Mutating an antibody Fv against phosphoglycerate mutase

The target is phosphoglycerate mutase from Ramlibacter, possibly a single domain of it: MTRLLLLRHAAHDLAGRALAGRLPGLGLNALGRQQAQALVEPLLRQSVQVVCASPQQRARETALPLANRLGVEVAVAPEFDEIDFGEWTGQEFGQVRDRHPGLWDGWVHRRSQATPPGGEPFARVAERVQAGVQRLAREHPDEVVLVASHADVIKATLATHLGLSLDRLEGFEIACGSLSVLEVGAQGSQVKLVNGVYF

The starting Fv, with its heavy (H:) and light (L:) chains each numbered sequentially: VH: EVQLQQSGPVLVKPGASVKISCKASGYTLKYSYSHWVRQSNGKSLEWIGRIEIFSGITSYKHNFKDKASLTVDKSSSTAYMELHSLTSEDSAVYYCARLTLKYWGQGTTLTVSS VL: QAVVTQESALTTSPGETVTLTCRSSTGAAINNPLANWVQEKPDHLFTGLIAGISDRFPGVPARFSGSLIGDKAALTITGAQTEDEAIYFCALDSLIDVVFGGGTKLTVL

Structure prediction before any mutation:
């Protein structure tokens, strides 16, 4: 059994306000750096052995304090990268909704068929995160693996293993600094925690 | 305790190649990078590149892509840097470093003399 | 092509607080690359102090702290000691490249 700890990166200045996407140079804000430090002791109690993160700076920053405490380095897991939002990158939620209400409605309610203009189809995100889960399970049998990632990427990961439609992701929240837990083995998987704050 | 032991000083003529080793002890981490850095005669440190010990995947600073070749023997946790087509400008002290630059080797002095 | 700028030299006294700074020419020190701090003592003795702007490595004395001051990464030594006389480098790690500053020689008199 591989135990995957899916951690949403800590706070940054666009969280809850805009589609940060793959905007370059977006790191944690002061609150987020405090959150990343505060996560170390709870994560140590989870017996983490391997530390991975999305390529995005905010995810790597979130994972780094634990990695330093464990004496390991943060490995990059590209399968868990943030969504490429294309033309929506950096725009506020309200601006996208007001300017493209039909496309935004599809993004909220029919995510499985949605693609941000010039961006990544959400079905592709779901495909790559499942490939990442299988790769990490193969490489880390019987280990506890932390993966610092992003809200909708974590939701895509969990939805597949819960049998939840990708069109139902509005049904739950993944907060900054929250932990979700997925156990994966040869005979199946089990979601053990969703959106745990301070677990 | 982590220790990084580098191979000894090298004196060579221009045009030669040399291979510098860096062996880690007290360090058994599965995902680990060996960074390579040089310091020329009181100048700043220059990052040359890195290699992941487990996979052998490399990244090089652009100006070192044709100068350096990084390899690893993962069974002994030993990283290697081969430097090619040496000139007097390559005379420096060369370091390996691990764990986000926490641990450094003792350095290997390379002298390229005509 | 980023250039990383540090003070060339600073002088302090035992017990005083001193702050070293590190700035990228692109202005991205706090919003892109992670800033690391490395100490060089005599005879080429290099040791990492701080990773990821403010994360002190285990075993590093608590008088060393990292922070952000505006667009600069900062290393603060609170209550400097004579053994802190060294050269201090910052390194900006953007994942695909690492750029070192010129180093700050700290003298403790």
């Amino acid at each position: 059994m591989t135990r995957l700890l899916l951690l949403r990166h800590a706070a940054h200045d666009l969280a809850g306000r805009a589609l940060a996407g793959r905007l370059p140079g977006l790191g944690l804000n002061a609150l987020g750096r405090q959150q990343a430090q505060a996560l170390v002791e709870p994560l140590l109690r989870q017996s983490v052995q391997v530390v991975c993160a999305s390529p995005q700076q905010r995810a790597r920053e979130t994972a780094l304090p634990l990695a330093n405490r464990l004496g390991v380095e943060v490995a990059v897991a590209p399968e868990f990268d943030e969504i490429d939002f294309g033309e929506w990158t950096g725009q506020e939620f309200g601006q996208v909704r007001d300017r493209h209400p039909g496309l935004w409605d599809g993004w909220v309610h029919r995510r499985s068929q949605a693609t941000p203009p010039g961006g990544e189809p959400f079905a592709r995100v779901a495909e790559r995160v499942q490939a990442g889960v299988q790769r990490l399970a193969r490489e880390h049998p019987d280990e506890v693996v932390l993966v610092a990632s992003h809200a909708d990427v974590i939701k895509a990961t969990l939805a597949t293993h819960l049998g939840l439609s990708l069109d139902r992701l509005e049904g739950f929240e993944i907060a900054c600094g929250s932990l979700s837990v997925l156990e994966v083995g040869a005979q199946g998987s089990q979601v053990k925690l969703v959106n745990g704050v301070y677990f | 305790e982590v220790q990084l032991q580098q191979s000894g000083p090298v004196l060579v003529k221009p045009g030669a190649s040399v291979k510098i080793s860096c062996k880690a002890s007290g360090y058994t981490l599965k995902y680990s990078y060996s960074h390579w850095v040089r310091q020329s005669n009181g100048k700043s440190l220059e990052w040359i590149g890195r290699i992941e010990i487990f996979s052998g995947i490399t990244s090089y600073k652009h100006n070192f892509k044709d100068k350096a070749s990084l390899t690893v023997d993962k069974s002994s946790s030993t990283a290697y840097m081969e430097l090619h087509s040496l000139t007097s400008e390559d005379s420096a002290v060369y370091y390996c470093a691990r764990l986000t630059l926490k641990y450094w080797g003792q350095g290997t002095t390379l002298t390229v003399s005509s | 092509q980023a250039v990383v700028t540090q003070e060339s030299a600073l002088t302090t006294s035992p017990g005083e607080t001193v702050t070293l700074t590190c700035r990228s020419s692109t202005g991205a020190a706090i919003n892109n690359p992670l800033a690391n701090w490395v100490q060089e003592k005599p005879d080429h003795l290099f040791t990492g102090l701080i990773a990821g702007i403010s994360d002190r490595f285990p075993g590093v004395p608590a008088r060393f702290s990292g922070s952000l001051i505006g667009d600069k990464a900062a290393l603060t030594i609170t209550g400097a000691q004579t053994e802190d006389e060294a050269i201090y480098f910052c390194a900006l790690d953007s994942l695909i490249d690492v750029v070192f500053g010129g180093g700050t020689k700290l003298t403790v008199l």

All structures and binding effects described here are computed predictions, and none has been measured.

We begin with L:P58H and L:L95F together. L:P58 only grazes the target's N68, while L:L95 rests against the target's V76. The way I see it, the pair is a predicted gain for binding, and it becomes the baseline. L:H58 makes no lasting contact with the target, and L:F95 still lies against V76. A larger hydrophobic side chain may cover that valine better, but neither mutation can be credited separately.

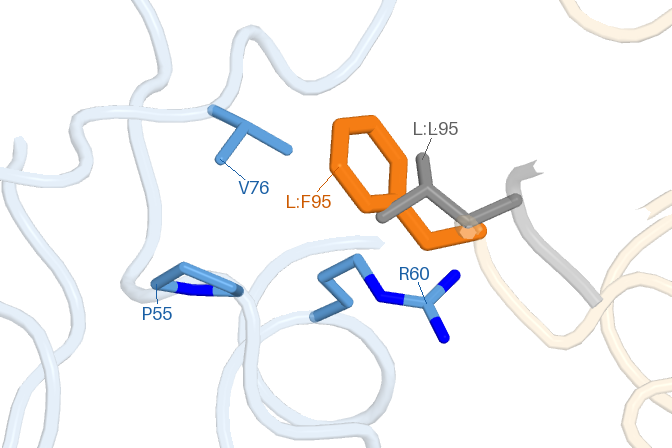
L:L95F near the target's P55, R60 and V76, with the old side chain in gray, the new one in orange and target residues in blue. Here and below, any dashes link polar atoms that lie close in one sampled model; the text counts only contacts that most of the models share.

The next mutant combines H:Y27F and H:T100P. H:Y27 brushes the target's G71, and the backbone of H:T100 hydrogen-bonds to the target's E73. Here's the takeaway for this pair: predicted binding deteriorates sharply, so the baseline stays. The mutant cannot be placed reliably on the target. Proline has no backbone NH to donate and also constrains a loop, which makes H:T100P the natural suspect, although H:Y27F may contribute.

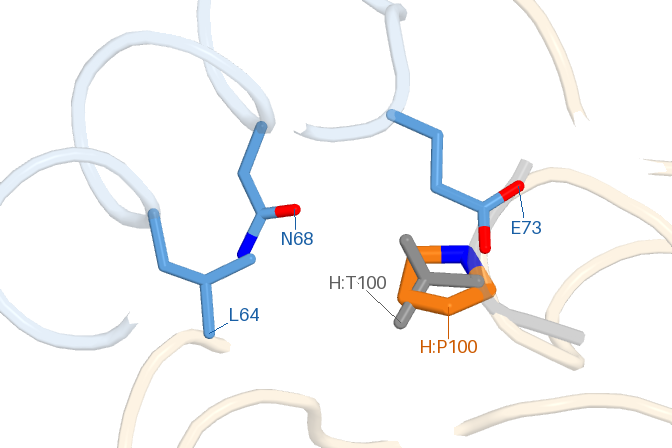
H:T100P, shown with the target's L64, N68 and E73.

Now consider H:Y31V. The tyrosine lies against the target's V50, V72 and H140, hydrogen-bonds to E143, and pairs backbone to backbone with E73. On the matter of H:Y31V, predicted binding is essentially unaffected, and we keep the tyrosine. The valine gives up those interactions and touches the target's A75 instead. The contacts do not explain why so much can be lost so cheaply.

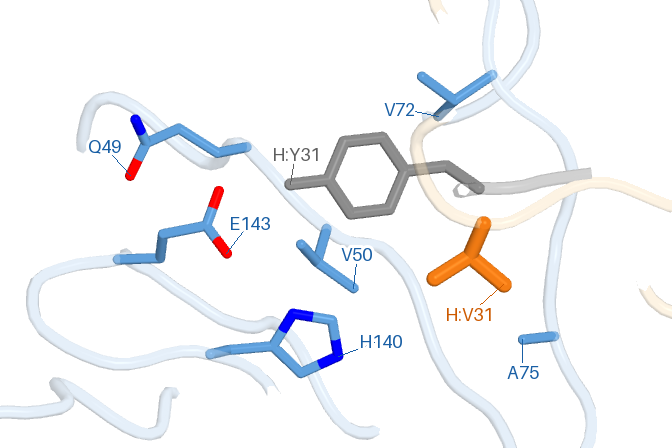
H:Y31V, shown with the target's Q49, V50, V72, A75, H140 and E143.

L:F95S replaces the phenylalanine that sits against the target's V76. The variant is predicted to bind the target more tightly than the baseline does, and it takes over that role. L:S95 hydrogen-bonds to the backbone of the target's P55 and nestles against R60. Elsewhere, H:F54 meets the target's H140, and H:K30 loses its salt bridge to E143. A small side chain probably lets this loop settle beside P55 and R60, a position that may be worth more than covering V76.

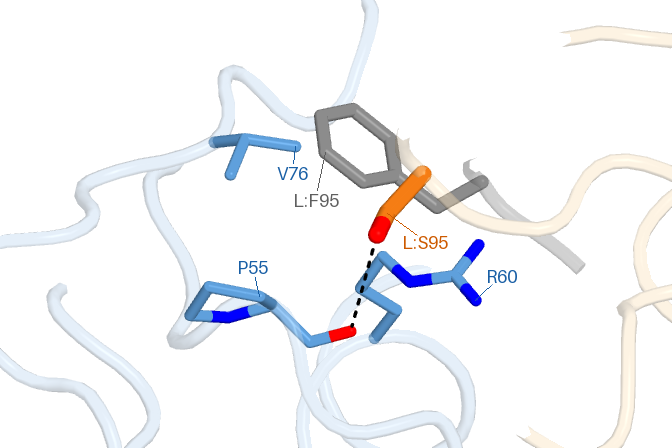
L:F95S, shown with the target's P55, R60 and V76.

L:F57Y adds a hydroxyl to a ring that leans on the target's N68. My guess, from the prediction, is that it weakens binding greatly, so L:F57 stays. The tyrosine still touches N68, but distant contacts shift. H:Y31 loses V72 and its backbone pairing with the target's E73, while it and H:K30 gain contacts with E143. L:N32 trades a hydrogen bond to the target's Q57 for one to Q56. The hydroxyl may nudge the whole Fv out of position, though nothing local explains so large an effect.

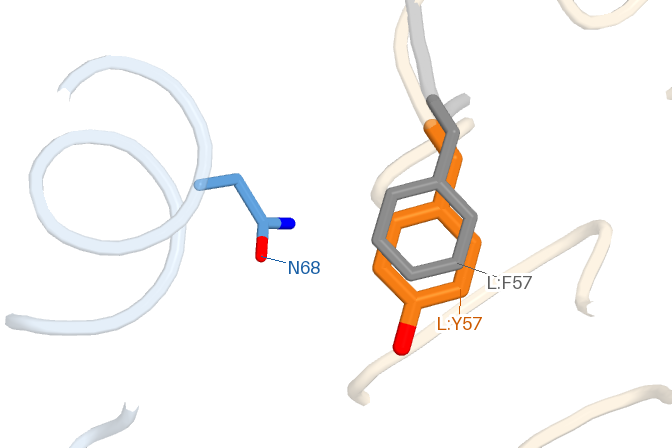
L:F57Y, shown with the target's N68.

H:Y31F removes a hydroxyl instead. In this baseline, H:Y31 touches the target's Q49, V50, V72 and H140, pairs with the E73 backbone and hydrogen-bonds to E143. The model suggests that H:Y31F leaves affinity lower than before, and it is not kept. Phenylalanine retains V50, H140 and the backbone pairing but loses Q49, V72 and E143, while the H:K30 salt bridge to E143 returns. It is tempting to blame the missing hydrogen bond, yet valine also lacked it at no clear cost. A less favorable seating of the ring may matter more.

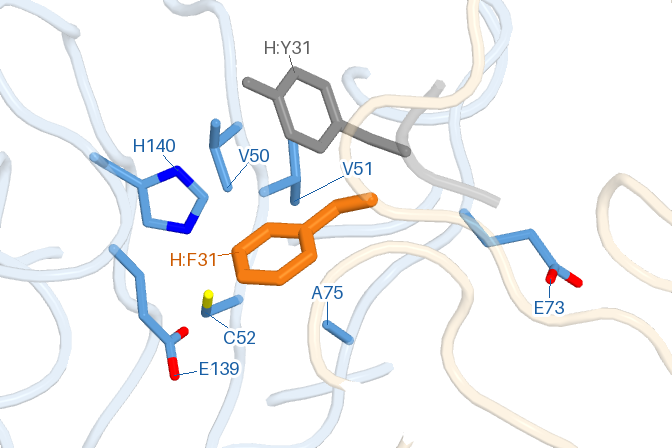
H:Y31F, shown with the target's V50, V51, C52, E73, A75, E139 and H140.

H:E52Y changes a glutamate that scarcely reaches the target's A75. The way I see it, this is a large predicted gain for binding, and the mutant becomes the baseline. H:Y52 now lies against A75, and H:S32 gains a hydrogen bond to the target's E73. An aromatic ring suits alanine's methyl group better than a carboxylate does. Removing a negative charge near E73 may also help the surrounding loops close around that glutamate.

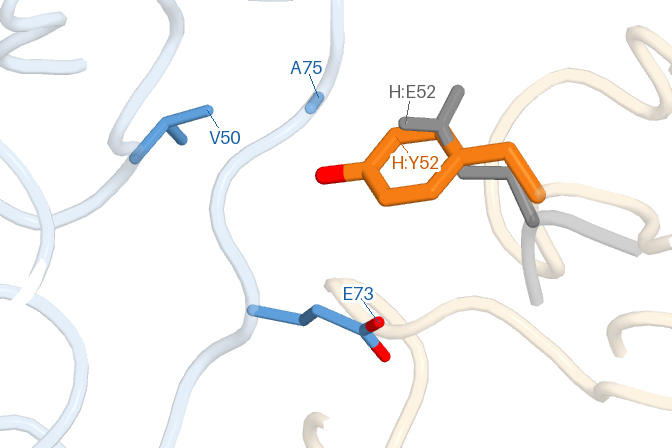
H:E52Y, shown with the target's V50, E73 and A75.

Next come H:Y33V and L:N32Y together. H:Y33 hydrogen-bonds through its backbone to the target's E73, lies along E73 and A75, and also hydrogen-bonds to the V76 backbone. L:N32 bonds to the backbone of the target's G25 and touches Q57. Here's the takeaway: predicted binding deteriorates badly, and both mutations are dropped. No trustworthy bound arrangement emerges. Valine is presumably too short to do the tyrosine's work, and a ring at L:32 might crowd the target, but this mutant cannot separate the two effects.

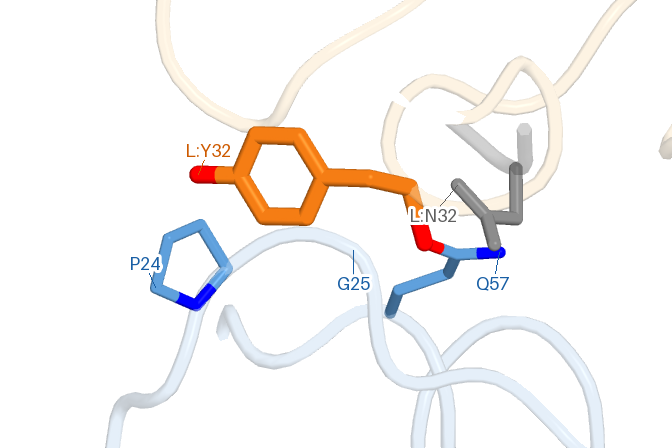
L:N32Y, shown with the target's P24, G25 and Q57.

H:Y31N is paired with L:D93E. H:Y31 has its contacts with the target's V50, V72, E73, H140 and E143, while L:D93 holds the target's R60 by a salt bridge and a backbone hydrogen bond. As for this pair, predicted binding suffers, and the baseline stands. H:N31 keeps V72 and the E73 pairing and bonds to the Q49 backbone, but leaves V50, H140 and E143. L:E93 lets go of R60 and sits close to the like charge of E73. H:S32 loses its bond to E73, although H:Y27 gains one to the target's G71 backbone and L:S95 reaches V76. Exchanging attraction for repulsion is a plausible cause, but the asparagine may share the blame.

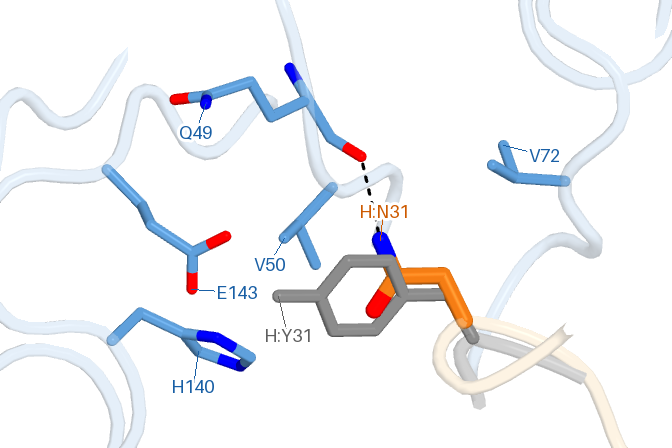
H:Y31N, shown with the target's Q49, V50, V72, H140 and E143.

H:Y33M alters, on its own, the tyrosine that spans the target's E73, A75 and V76. The variant is predicted to bind far less tightly than the baseline, which we retain. Methionine keeps only a contact with E73. H:S32 and H:H35 both lose hydrogen bonds to that glutamate, and H:F54 leaves the target's E139, while H:K30 regains its salt bridge to E143. The rigid ring and its hydroxyl probably brace this stretch of the target in a way a flexible side chain cannot, which would fit the valine mutant too.

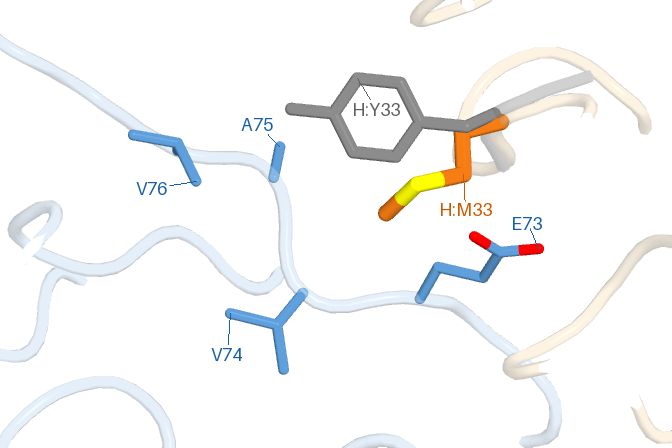
H:Y33M, shown with the target's E73, V74, A75 and V76.

L:A51W enlarges a framework residue that makes only glancing contact with the target's L64 and N68. My guess, going by the model, is that it weakens binding, so the alanine stays. Tryptophan spreads over the target's L64, P65 and N68 and hydrogen-bonds to N68, but H:S32 loses its bond to E73. The bulk may prop the Fv away from its preferred position. Notice that added local contact need not improve the whole complex.

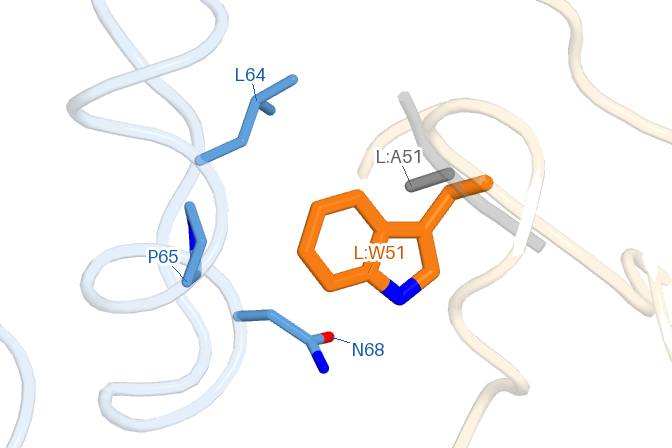
L:A51W, shown with the target's L64, P65 and N68.

H:Y31F returns, now with L:S95A and on the baseline containing H:Y52. H:Y31 sits among the target's V50, V72 and H140 and bonds to E73 and E143. L:S95 touches the target's P55 and R60 and bonds to the P55 backbone. The model suggests that the pair leaves affinity about where it was, and neither is adopted. H:F31 now contacts Q49, V50, V72, H140 and E143 and keeps the E73 pairing, while L:A95 stays against P55 and R60. Both hydroxyls appear dispensable here. The fuller seating of the ring could explain the difference from H:Y31F alone, though a compensating benefit from alanine is possible.

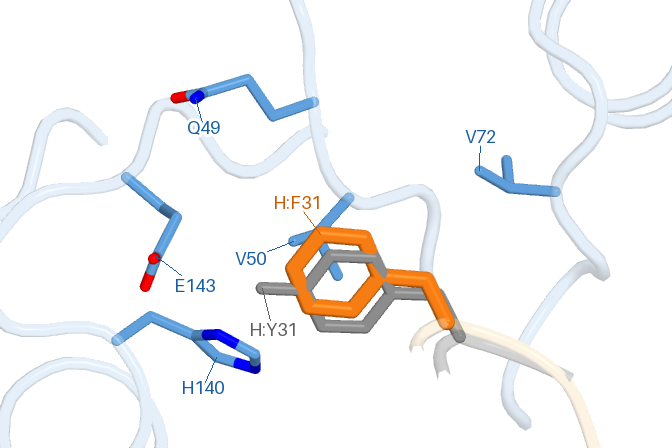
H:Y31F in the mutant that also carries L:S95A, shown with the target's Q49, V50, V72, H140 and E143.

Now take H:L99Y with L:N32Q. H:L99 rests on the target's G71 and V72 and hydrogen-bonds through its backbone to E73, while L:N32 engages the target's G25 and Q57. The way I see it, the pair is a non-event for predicted binding, and the baseline is unchanged. H:Y99 reproduces the leucine's contacts, and L:Q32 uses its backbone to bond to Q57 and to the G25 backbone. H:S32 loses its bond to E73, which therefore seems not to be essential. Backbone interactions may be what makes these swaps tolerable.

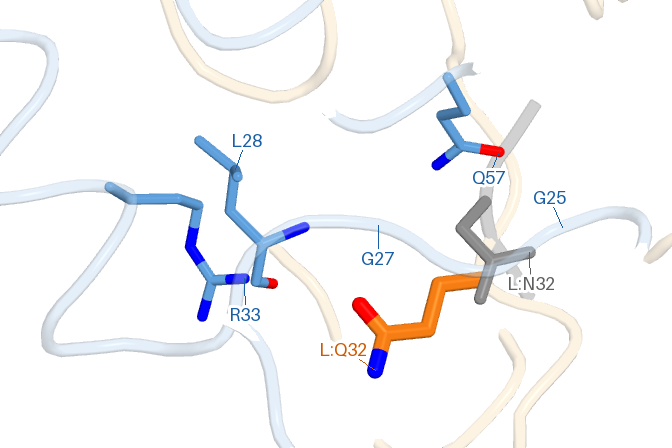
L:N32Q, shown with the target's G25, G27, L28, R33 and Q57.

L:N32D puts a charge on the residue that bonds to the target's G25 backbone and touches Q57. Here's the takeaway for L:N32D: predicted binding holds steady, and we keep the asparagine. Aspartate only skims G25 and Q57, while L:F57 gains contact with the target's N68. The asparagine's interactions probably contribute little, or the new contact offsets their loss.

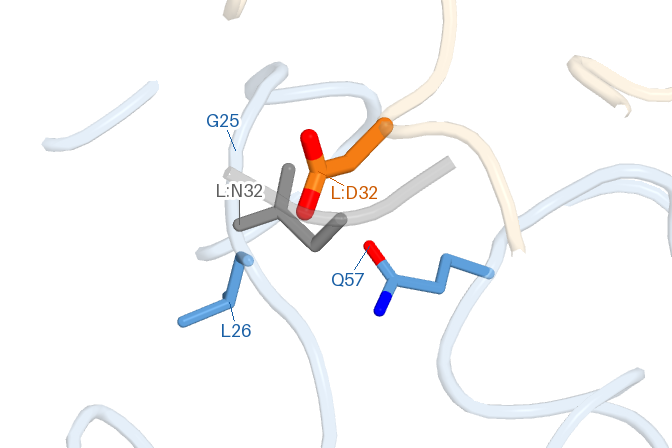
L:N32D, with the old binder laid onto the new pose, shown with the target's G25, L26 and Q57.

The best design overall carries H:E52Y, L:P58H and L:L95S, the last reached by way of phenylalanine. It is predicted to bind far better than the starting Fv, with a confidently modelled interface.

Its sequence is: VH: EVQLQQSGPVLVKPGASVKISCKASGYTLKYSYSHWVRQSNGKSLEWIGRIYIFSGITSYKHNFKDKASLTVDKSSSTAYMELHSLTSEDSAVYYCARLTLKYWGQGTTLTVSS VL: QAVVTQESALTTSPGETVTLTCRSSTGAAINNPLANWVQEKPDHLFTGLIAGISDRFHGVPARFSGSLIGDKAALTITGAQTEDEAIYFCALDSSIDVVFGGGTKLTVL

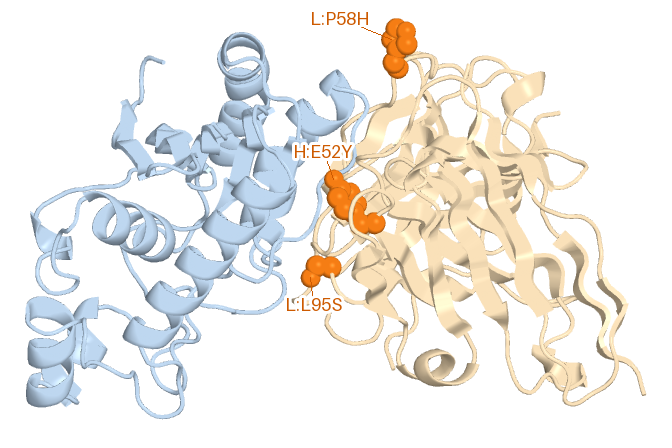
The whole final complex, with the target in pale blue, the binder in pale orange and side chains that differ from the start as orange spheres.

The predictions favor a binder built around the target's G71 to V76 loop, especially E73. That glutamate takes hydrogen bonds from H:S32, H:H35 and the backbones of H:Y33, H:L99 and H:T100. Tyrosine is favored at both H:33 and H:52, against the target's A75. H:31 faces the target's V50, V72 and H140, where tyrosine is dependable but not uniquely suitable, and H:F54 covers E139 and H140 nearby. On the light chain, the predictions favor aspartate at L:93 for the target's R60 and a small residue at L:95 beside P55. L:D55 meets the target's P65 and N68, while L:32 and H:99 seem to allow some variation.

The predictions disfavor methionine at H:33, tyrosine at L:57 and tryptophan at L:51. Proline at H:100, valine at H:33 and glutamate at L:93 are also suspect, though each was tried only alongside another mutation. Above all, they favor keeping the grip on the target's E73 and avoiding extra negative charge beside it.